Interviewer: A methionine just past the end of a strand marks this site on the target, a DUF3368 domain-containing protein from Cyanophyceae.

The target sequence is: MIIISDTSPITNLAGINQLNLLHRLYASVLVLMDERRGRTVAQELGLTIVGLLGILVQAKKSNLIPAVKPLMDQLIETMDFRISSQLYHAILQATDE

The starting design, a 63-residue minibinder, is: DPQIIKINMSSPEVISLLIKTVREARKAGASSKETDLIVKERLKEFAKKNPKLVQVYDVEDLQ

Predicted structure:
């Protein structure tokens, strides 16, 4: 079972028609409605919290998508997704893109 | 009151709800942040009618 940092990964994936990645990766997800307090409790329980980019990286690792870059670009173009150039390139380097 | 929503991602009904909610909100001009708030509200409403597919918990219930 996975904990998602808030609902925005769901909103963004639905907005680019990639919500199927979540159900293909996870049977159920927990979504924090208050990230600050929820993060504190999850860390005390030793649970891993995942955000949007982590989901995309995991989808590539699981061979559900061939590349992360096209999806990041689509999010930037259509969903007001903002990412630093440094993080954008770090993700591509980590995924050999 | 911090809440956690557990979502059964294998349910076509849940997937359809999420896709339709986002599409309708964005078509109506909602920002991504406004859309996210609508998604949260729709999930809570859906949980009342479909408690096996979506459940709402307090954060303290994880302990």
């Amino acid at each position: 079972m996975i904990i998602i940092s808030d609902t925005s990964p769901i909103t963004n994936l639905a907005g680019i028609n990639q919500l199927n990645l979540l159900h293909r990766l996870y049977a159920s997800v927990l979504v924090l409605m208050d990230e600050r307090r929820g993060r504190t409790v999850a860390q005390e329980l030793g649970l891993t919290i995942v955000g949007l980019l982590g989901i995309l990286v995991q989808a590539k690792k699981s061979n559900l998508i061939p590349a992360v870059k096209p999806l990041m670009d689509q999010l930037i173009e259509t969903m007001d997704f903002r990412i630093s150039s440094q993080l954008y390139h770090a993700i591509l380097q980590a995924t050999d893109e | 009151d911090p809440q956690i929503i557990k979502i059964n991602m294998s349910s076509p009904e849940v997937i359809s709800l999420l896709i339709k909610t986002v599409r309708e909100a964005r078509k109506a001009g909602a920002s991504s942040k406004e859309t996210d708030l609508i998604v949260k509200e729709r999930l809570k409403e859906f949980a009342k009618k479909n408690p096996k597919l979506v459940q709402v918990y307090d954060v303290e219930d994880l302990q």

How do they meet?

Designer: All the structures and binding outcomes here are computed predictions, not measurements. That methionine is target M33. The binder's first strand pairs backbone to backbone with target V29, V31 and M33, and binder M9, in the following loop, nestles against target L22, H23, S28 and V29. The binder's first helix covers target I10, A14 and L19, while its second meets T7, S8 and T11.

Interviewer: Does the binder swap I7S weaken or strengthen binding?

Designer: It weakens predicted binding. Serine keeps the backbone hydrogen bond to target V29 but loses isoleucine's side-chain contact there. A branched, hydrophobic residue probably supports this strand better. The starting design remains the current lead.

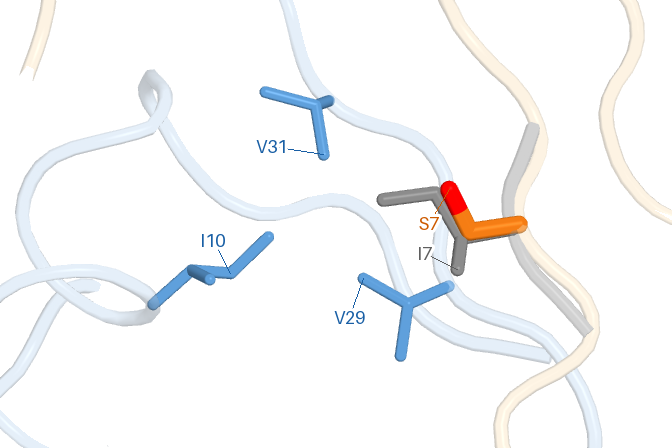
Binder swap I7S beside target I10, V29 and V31, with the old side chain gray, the new one orange and target residues blue. The close-ups each come from a single predicted structure, whose polar contacts are dashed; a bond that most other predictions lack is treated as absent in the text.

Interviewer: Is binding enhanced by the I15Y+L18Y+V59Y variant?

Designer: No, it's predicted to be essentially unaltered, so the lead stays. The first-helix tyrosines cover the same target I10 and L19 as before. Binder Y59, in a loop, reaches beyond target V41 to R37 and G38 and hydrogen-bonds to the D34 backbone, for no net benefit.

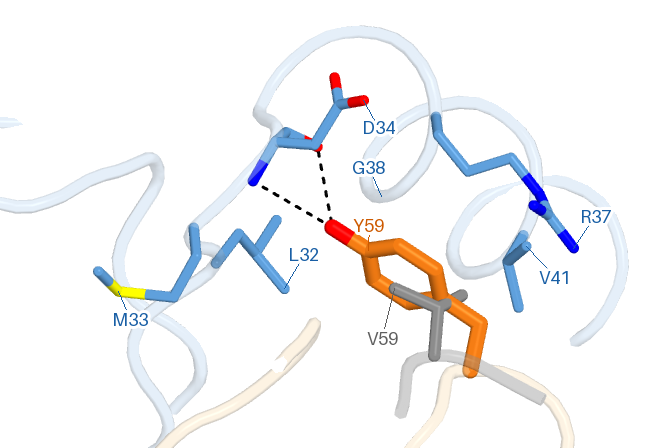
Binder swap V59Y with target D34, R37, G38 and V41.

Interviewer: Does Q3V+I4L+K6V improve binding?

Designer: No, it makes modelled binding worse. Along the first strand, binder position 3 shifts its side chain from target M33 to R37, position 4 trades target L30 for V41, and position 6 loses target M1. The backbone pairing survives, so side-chain fit may be the problem, though no swap is isolated.

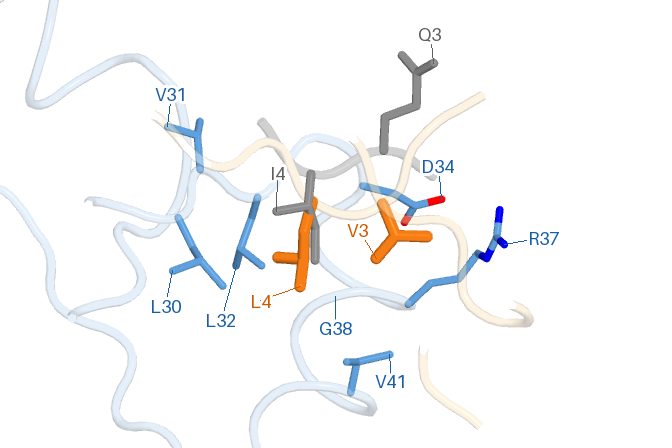
Binder swaps Q3V+I4L with target L30, L32, R37 and V41.

Interviewer: Does M9E+K44N weaken or strengthen binding?

Designer: Weakens, in the prediction. Glutamate holds the backbone bond to target A27 but gives up methionine's contacts with L22, H23, S28 and V29. A charge plausibly suits that largely hydrophobic patch poorly. Binder position 44, in the second helix, only grazes target M33 either way.

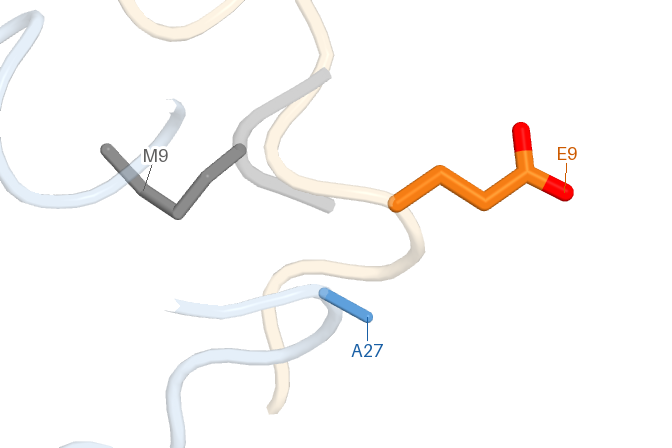
Binder swap M9E near target A27, with the old binder laid onto the new pose.

Interviewer: Is binding enhanced by L18K+R26E?

Designer: No, predicted binding is greatly diminished, and no reliable pose emerges. In the lead's first helix, L18 rests on target I10 and L19, and R26 forms a salt bridge with target D80. Burying a lysine could hurt, as could placing an acid next to an acid.

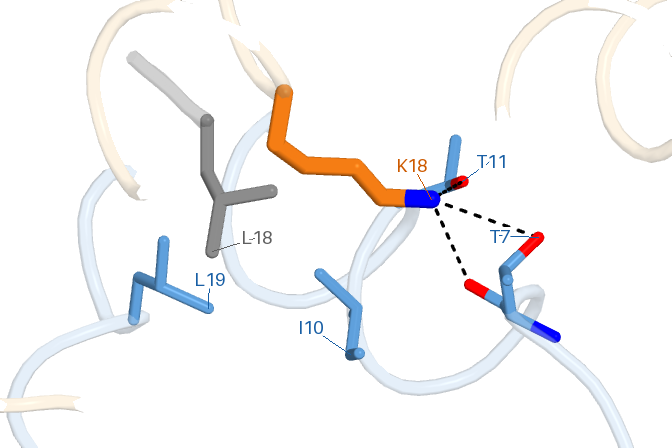
Binder swap L18K with target T7, I10, T11 and L19.

Interviewer: Does R26Q+K40R improve binding?

Designer: No, it's computed as roughly neutral and isn't kept. Binder Q26 loses the bonds to target T78 and D80, and binder R40, in the second helix, keeps target M33 but leaves T7. The salt bridge therefore looks dispensable.

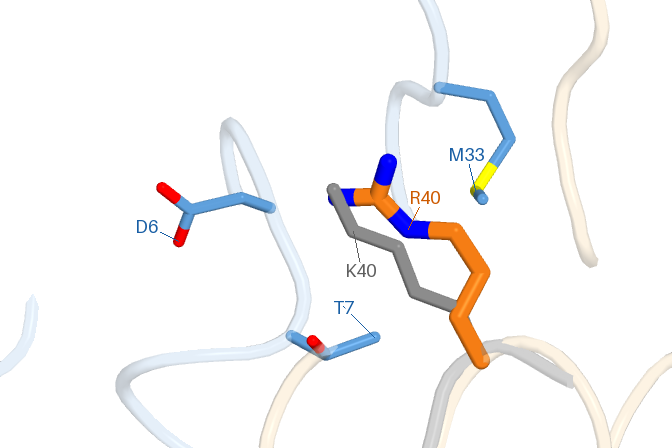
Binder swap K40R with target D6, T7 and M33.

Interviewer: Does D36S weaken or strengthen binding?

Designer: It strengthens predicted binding greatly, and this variant becomes the current lead. Aspartate, in the second helix, hydrogen-bonds to target T7, S8 and T11. Serine keeps a bond to T11, has a backbone-mediated one with T7 and sits against S8. My inference is that a neutral residue is easier to bury here, since stripping water from a charge is costly.

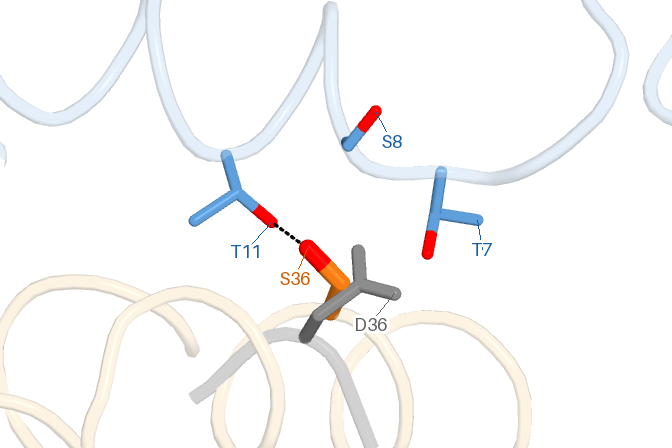
Binder swap D36S with target T7, S8 and T11.

Interviewer: Is binding enhanced by P2S+I5Y+I15H?

Designer: No, the prediction is essentially unaltered, and the lead stands. Binder S2 retains target R37 but loses G38 and V41, binder Y5 preserves the strand pairing and the contact with target M33, and binder position 15 moves from target H23 to L19.

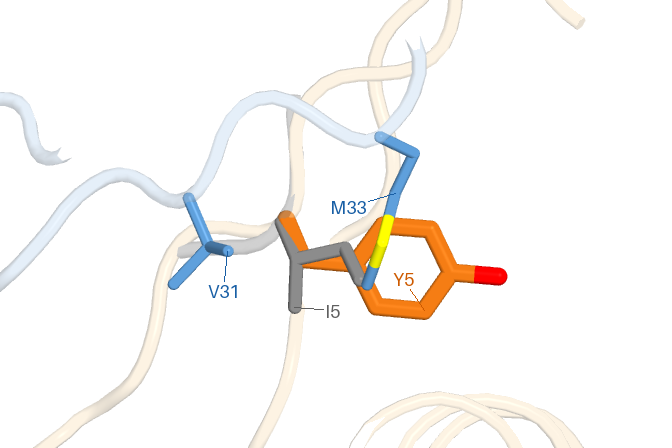
Binder swap I5Y with target V31 and M33.

Interviewer: Does S36L+V59L improve binding?

Designer: No, it's modelled as roughly neutral, so the pair is set aside. Binder L36 loses the hydrogen bond to target T11, while binder L59 extends from target V41 onto G38 and A42. A loss and a gain may cancel, or both may be small.

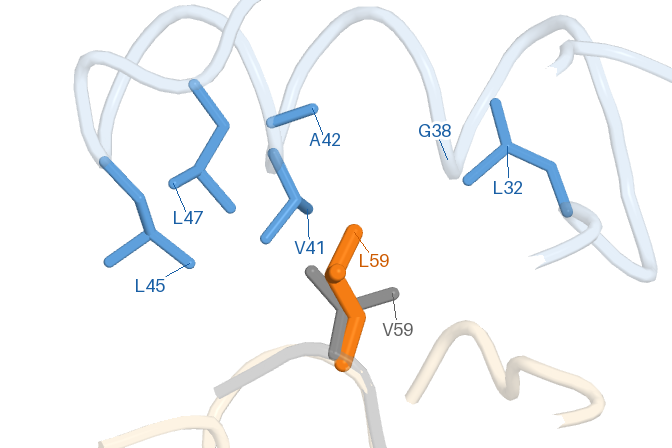
Binder swap V59L with target G38, V41 and A42.

Interviewer: Does I4A+I5V+L43N weaken or strengthen binding?

Designer: It's expected to weaken it. The smaller strand residues still meet target L30, L32 and M33, and binder position 43 loses only a faint touch on target T7, so the contacts explain little. Thinner hydrophobic cover or a less stable second helix could be responsible.

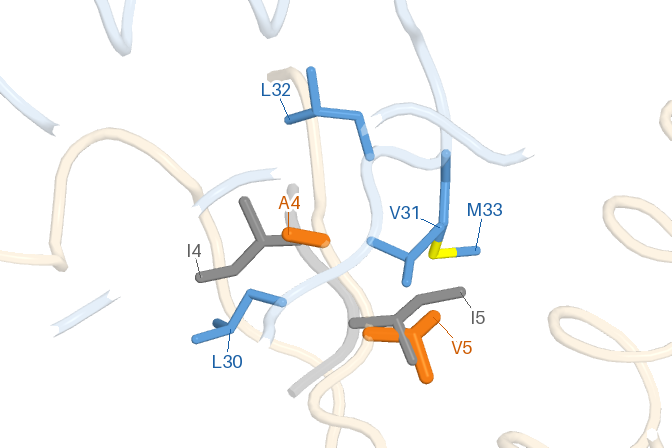
Binder swaps I4A+I5V with target L30, V31, L32 and M33.

Interviewer: Is binding enhanced by N50H+V59L?

Designer: Yes, predicted binding is enhanced, and both swaps join D36S in the current lead. Leucine again spans target G38, V41 and A42, where valine reaches only V41, and binder V56 gains target M33. Binder loop position 50 makes no lasting contact before or after. Fuller coverage of the target helix is the likelier cause, though the histidine may help indirectly.

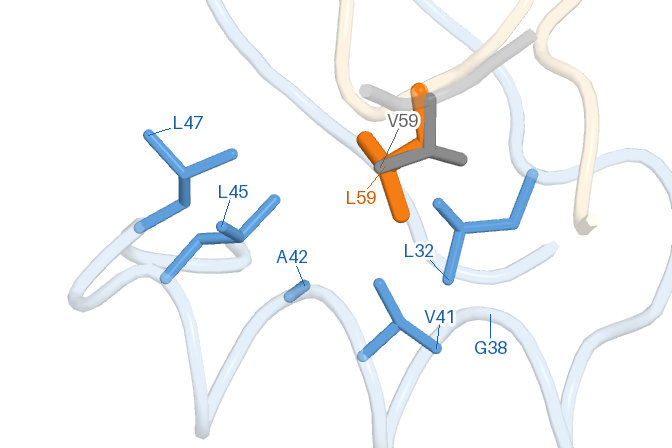
Binder swap V59L with target G38, V41, A42 and L45.

Interviewer: Does S36T+K40P improve binding?

Designer: No, the prediction is far worse, with no dependable placement of the binder. In the lead, S36 bonds to target T7 and T11, and K40 touches target T7 and bonds to the M33 backbone. Proline lacks the amide hydrogen a helix needs and may distort this one, though threonine could also crowd the site.

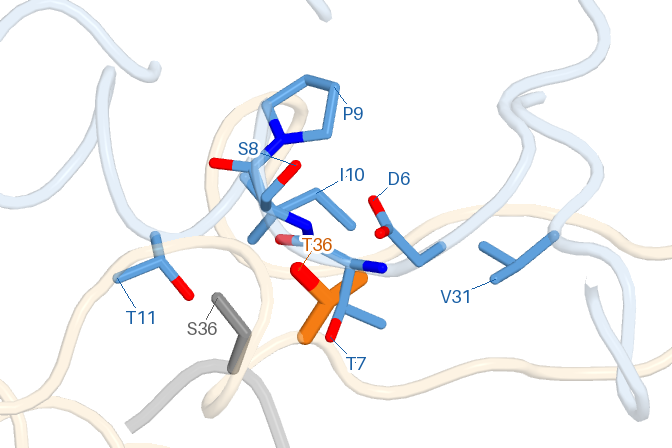
Binder swap S36T near target T7, S8 and T11, with the variant laid onto the earlier design's pose.

Interviewer: Does M9D+S10I weaken or strengthen binding?

Designer: Weakens, as modelled. Aspartate abandons methionine's patch and its backbone bond to target A27. The neighbouring isoleucine takes over target L22, H23 and V29, which serine doesn't reach, but apparently that can't compensate.

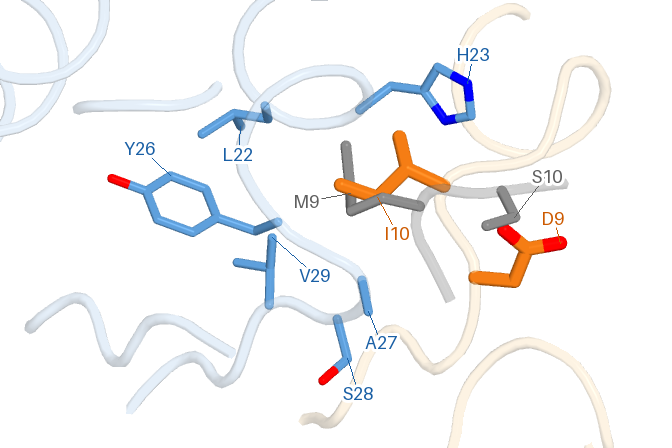
Binder swaps M9D+S10I with target L22, H23, A27 and V29.

Interviewer: Is binding enhanced by P2W+R26I?

Designer: No, it's predicted to be diminished. Proline, near the binder's N-terminus, lies against target R37, G38 and V41, whereas the bulkier tryptophan meets only V41. Binder I26 keeps target M79 but can't hydrogen-bond to the T78 backbone as arginine does. Either swap could contribute.

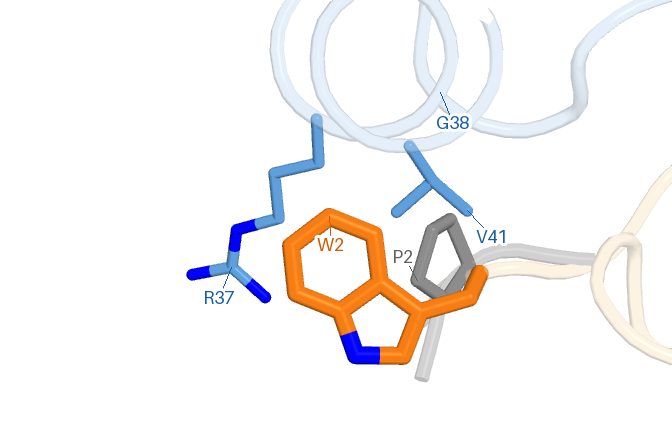
Binder swap P2W with target R37, G38 and V41.

Interviewer: Does K6I improve binding?

Designer: No, it makes computed binding worse. Lysine lies across target S28 and L30, while isoleucine reaches only L30, and binder V56 slips off target M33. This strand position seems to benefit from a long, flexible side chain.

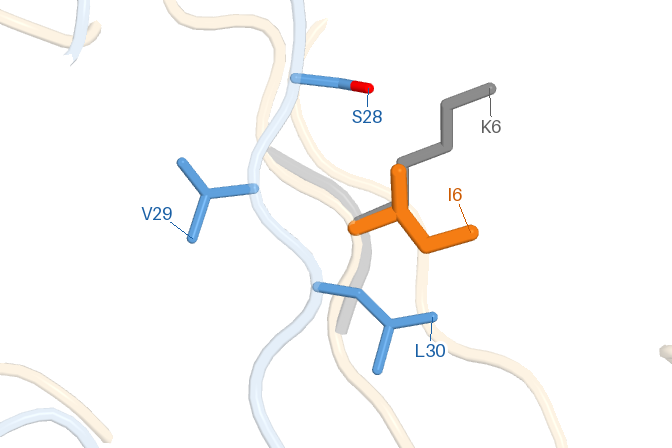
Binder swap K6I with target S28, V29 and L30.

Interviewer: Does P2I+L18I+L43S weaken or strengthen binding?

Designer: It weakens predicted binding sharply. Binder positions 2 and 59 lose target G38, binder I18 still meets target I10 and L19, and binder position 43 stops brushing target T7. Those modest changes hardly explain the drop. Serine at 43 might undermine the binder's own fold.

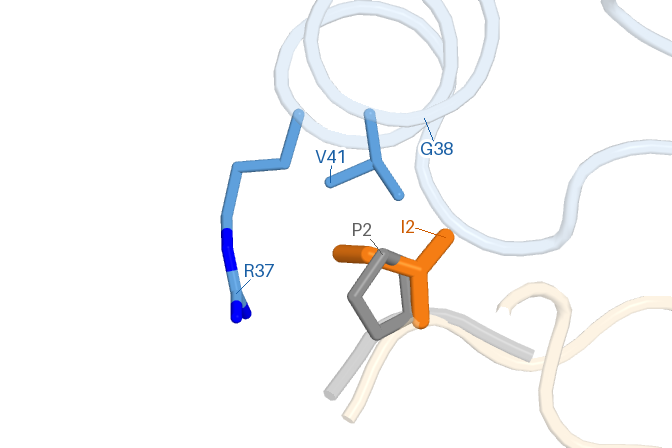
Binder swap P2I with target R37, G38 and V41.

Interviewer: Is binding enhanced by S10K+I15M+S32N?

Designer: Yes, enhanced in the prediction, and all three enter the current lead. Binder K10 hydrogen-bonds to the target H23 backbone and rests on A27, which serine only skims. Binder M15 settles onto target L19 and H23, where isoleucine hardly reaches. Binder N32, in the second helix, keeps the bond to the target M79 backbone. Longer side chains around H23 may explain the gain, but no swap can take sole credit.

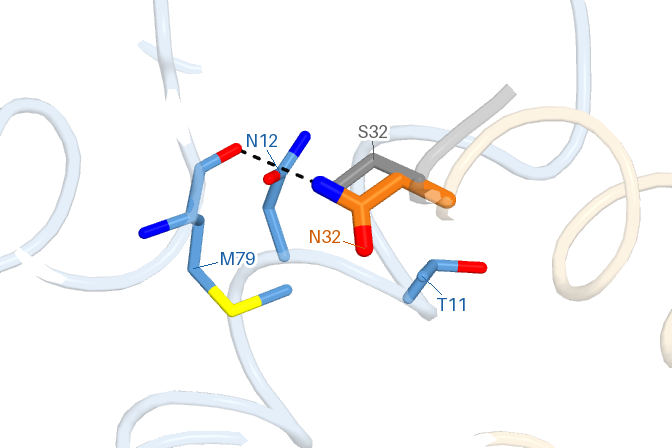
Binder swap S32N with target T11, N12 and M79.

Interviewer: Does I19L improve binding?

Designer: No, it's predicted to be roughly neutral and isn't carried forward. This first-helix swap turns a glancing touch on target L19 into a proper contact, which evidently adds little.

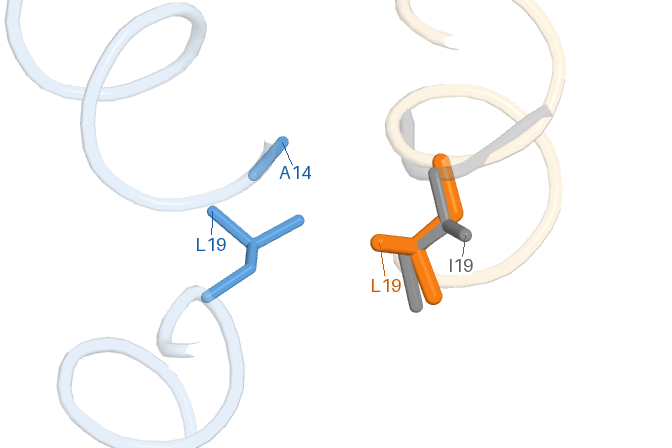
Binder swap I19L with target A14 and L19.

Interviewer: Does I7T+M9Y weaken or strengthen binding?

Designer: It weakens modelled binding greatly. Threonine adds a hydrogen bond to the target V29 backbone. Tyrosine reaches target I10 and L19 but loses the bonds to A27 and H23, and binder K10 and M15 also let go of target H23. The ring may push the loop out of place, though losing isoleucine at 7 could matter too.

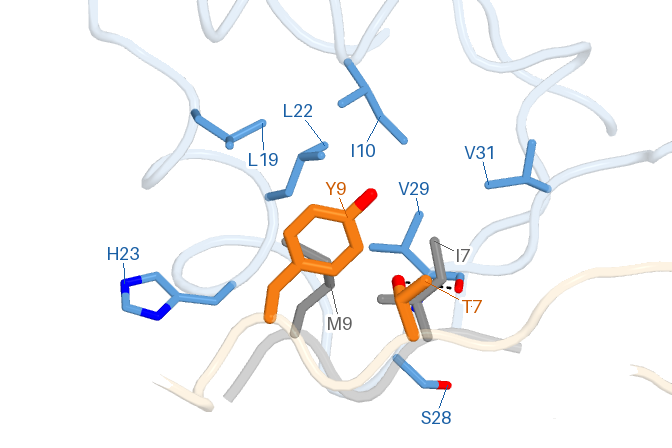
Binder swaps I7T+M9Y with target I10, L19, L22, H23 and V29.

Interviewer: Which design comes out best overall?

Designer: The one carrying S10K+I15M+S32N+D36S+N50H+V59L. It's predicted to bind far better than the start, with a confidently modelled interface.

Its sequence is: DPQIIKINMKSPEVMSLLIKTVREARKAGASNKETSLIVKERLKEFAKKHPKLVQVYDLEDLQ

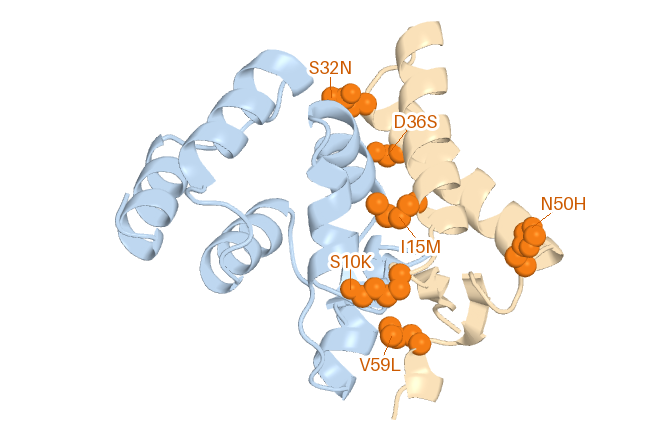
The whole final complex, with the target pale blue, the binder pale orange and side chains that differ from the start as orange spheres.

Interviewer: So what does this target want from a binder?

Designer: The predictions favor a strand paired with target V29, V31 and M33, with isoleucine at binder positions 4 and 7 and a long lysine at 6. They favor methionine at binder position 9 against target L22 and V29, leucine at 18 against target I10 and L19, and probably long side chains at 10 and 15 around target H23. Binder P2 and L59 cover the target helix around V41. The clearest single gain comes from a small, neutral hydrogen-bonding residue at binder position 36, facing target T7, S8 and T11.

They disfavor aspartate at 36, serine at 7 and isoleucine at 6. With less certainty, because the swaps come in combinations, they also argue against acids or tyrosine at 9, a charge at 18, proline at 40 and polar replacements for binder L43.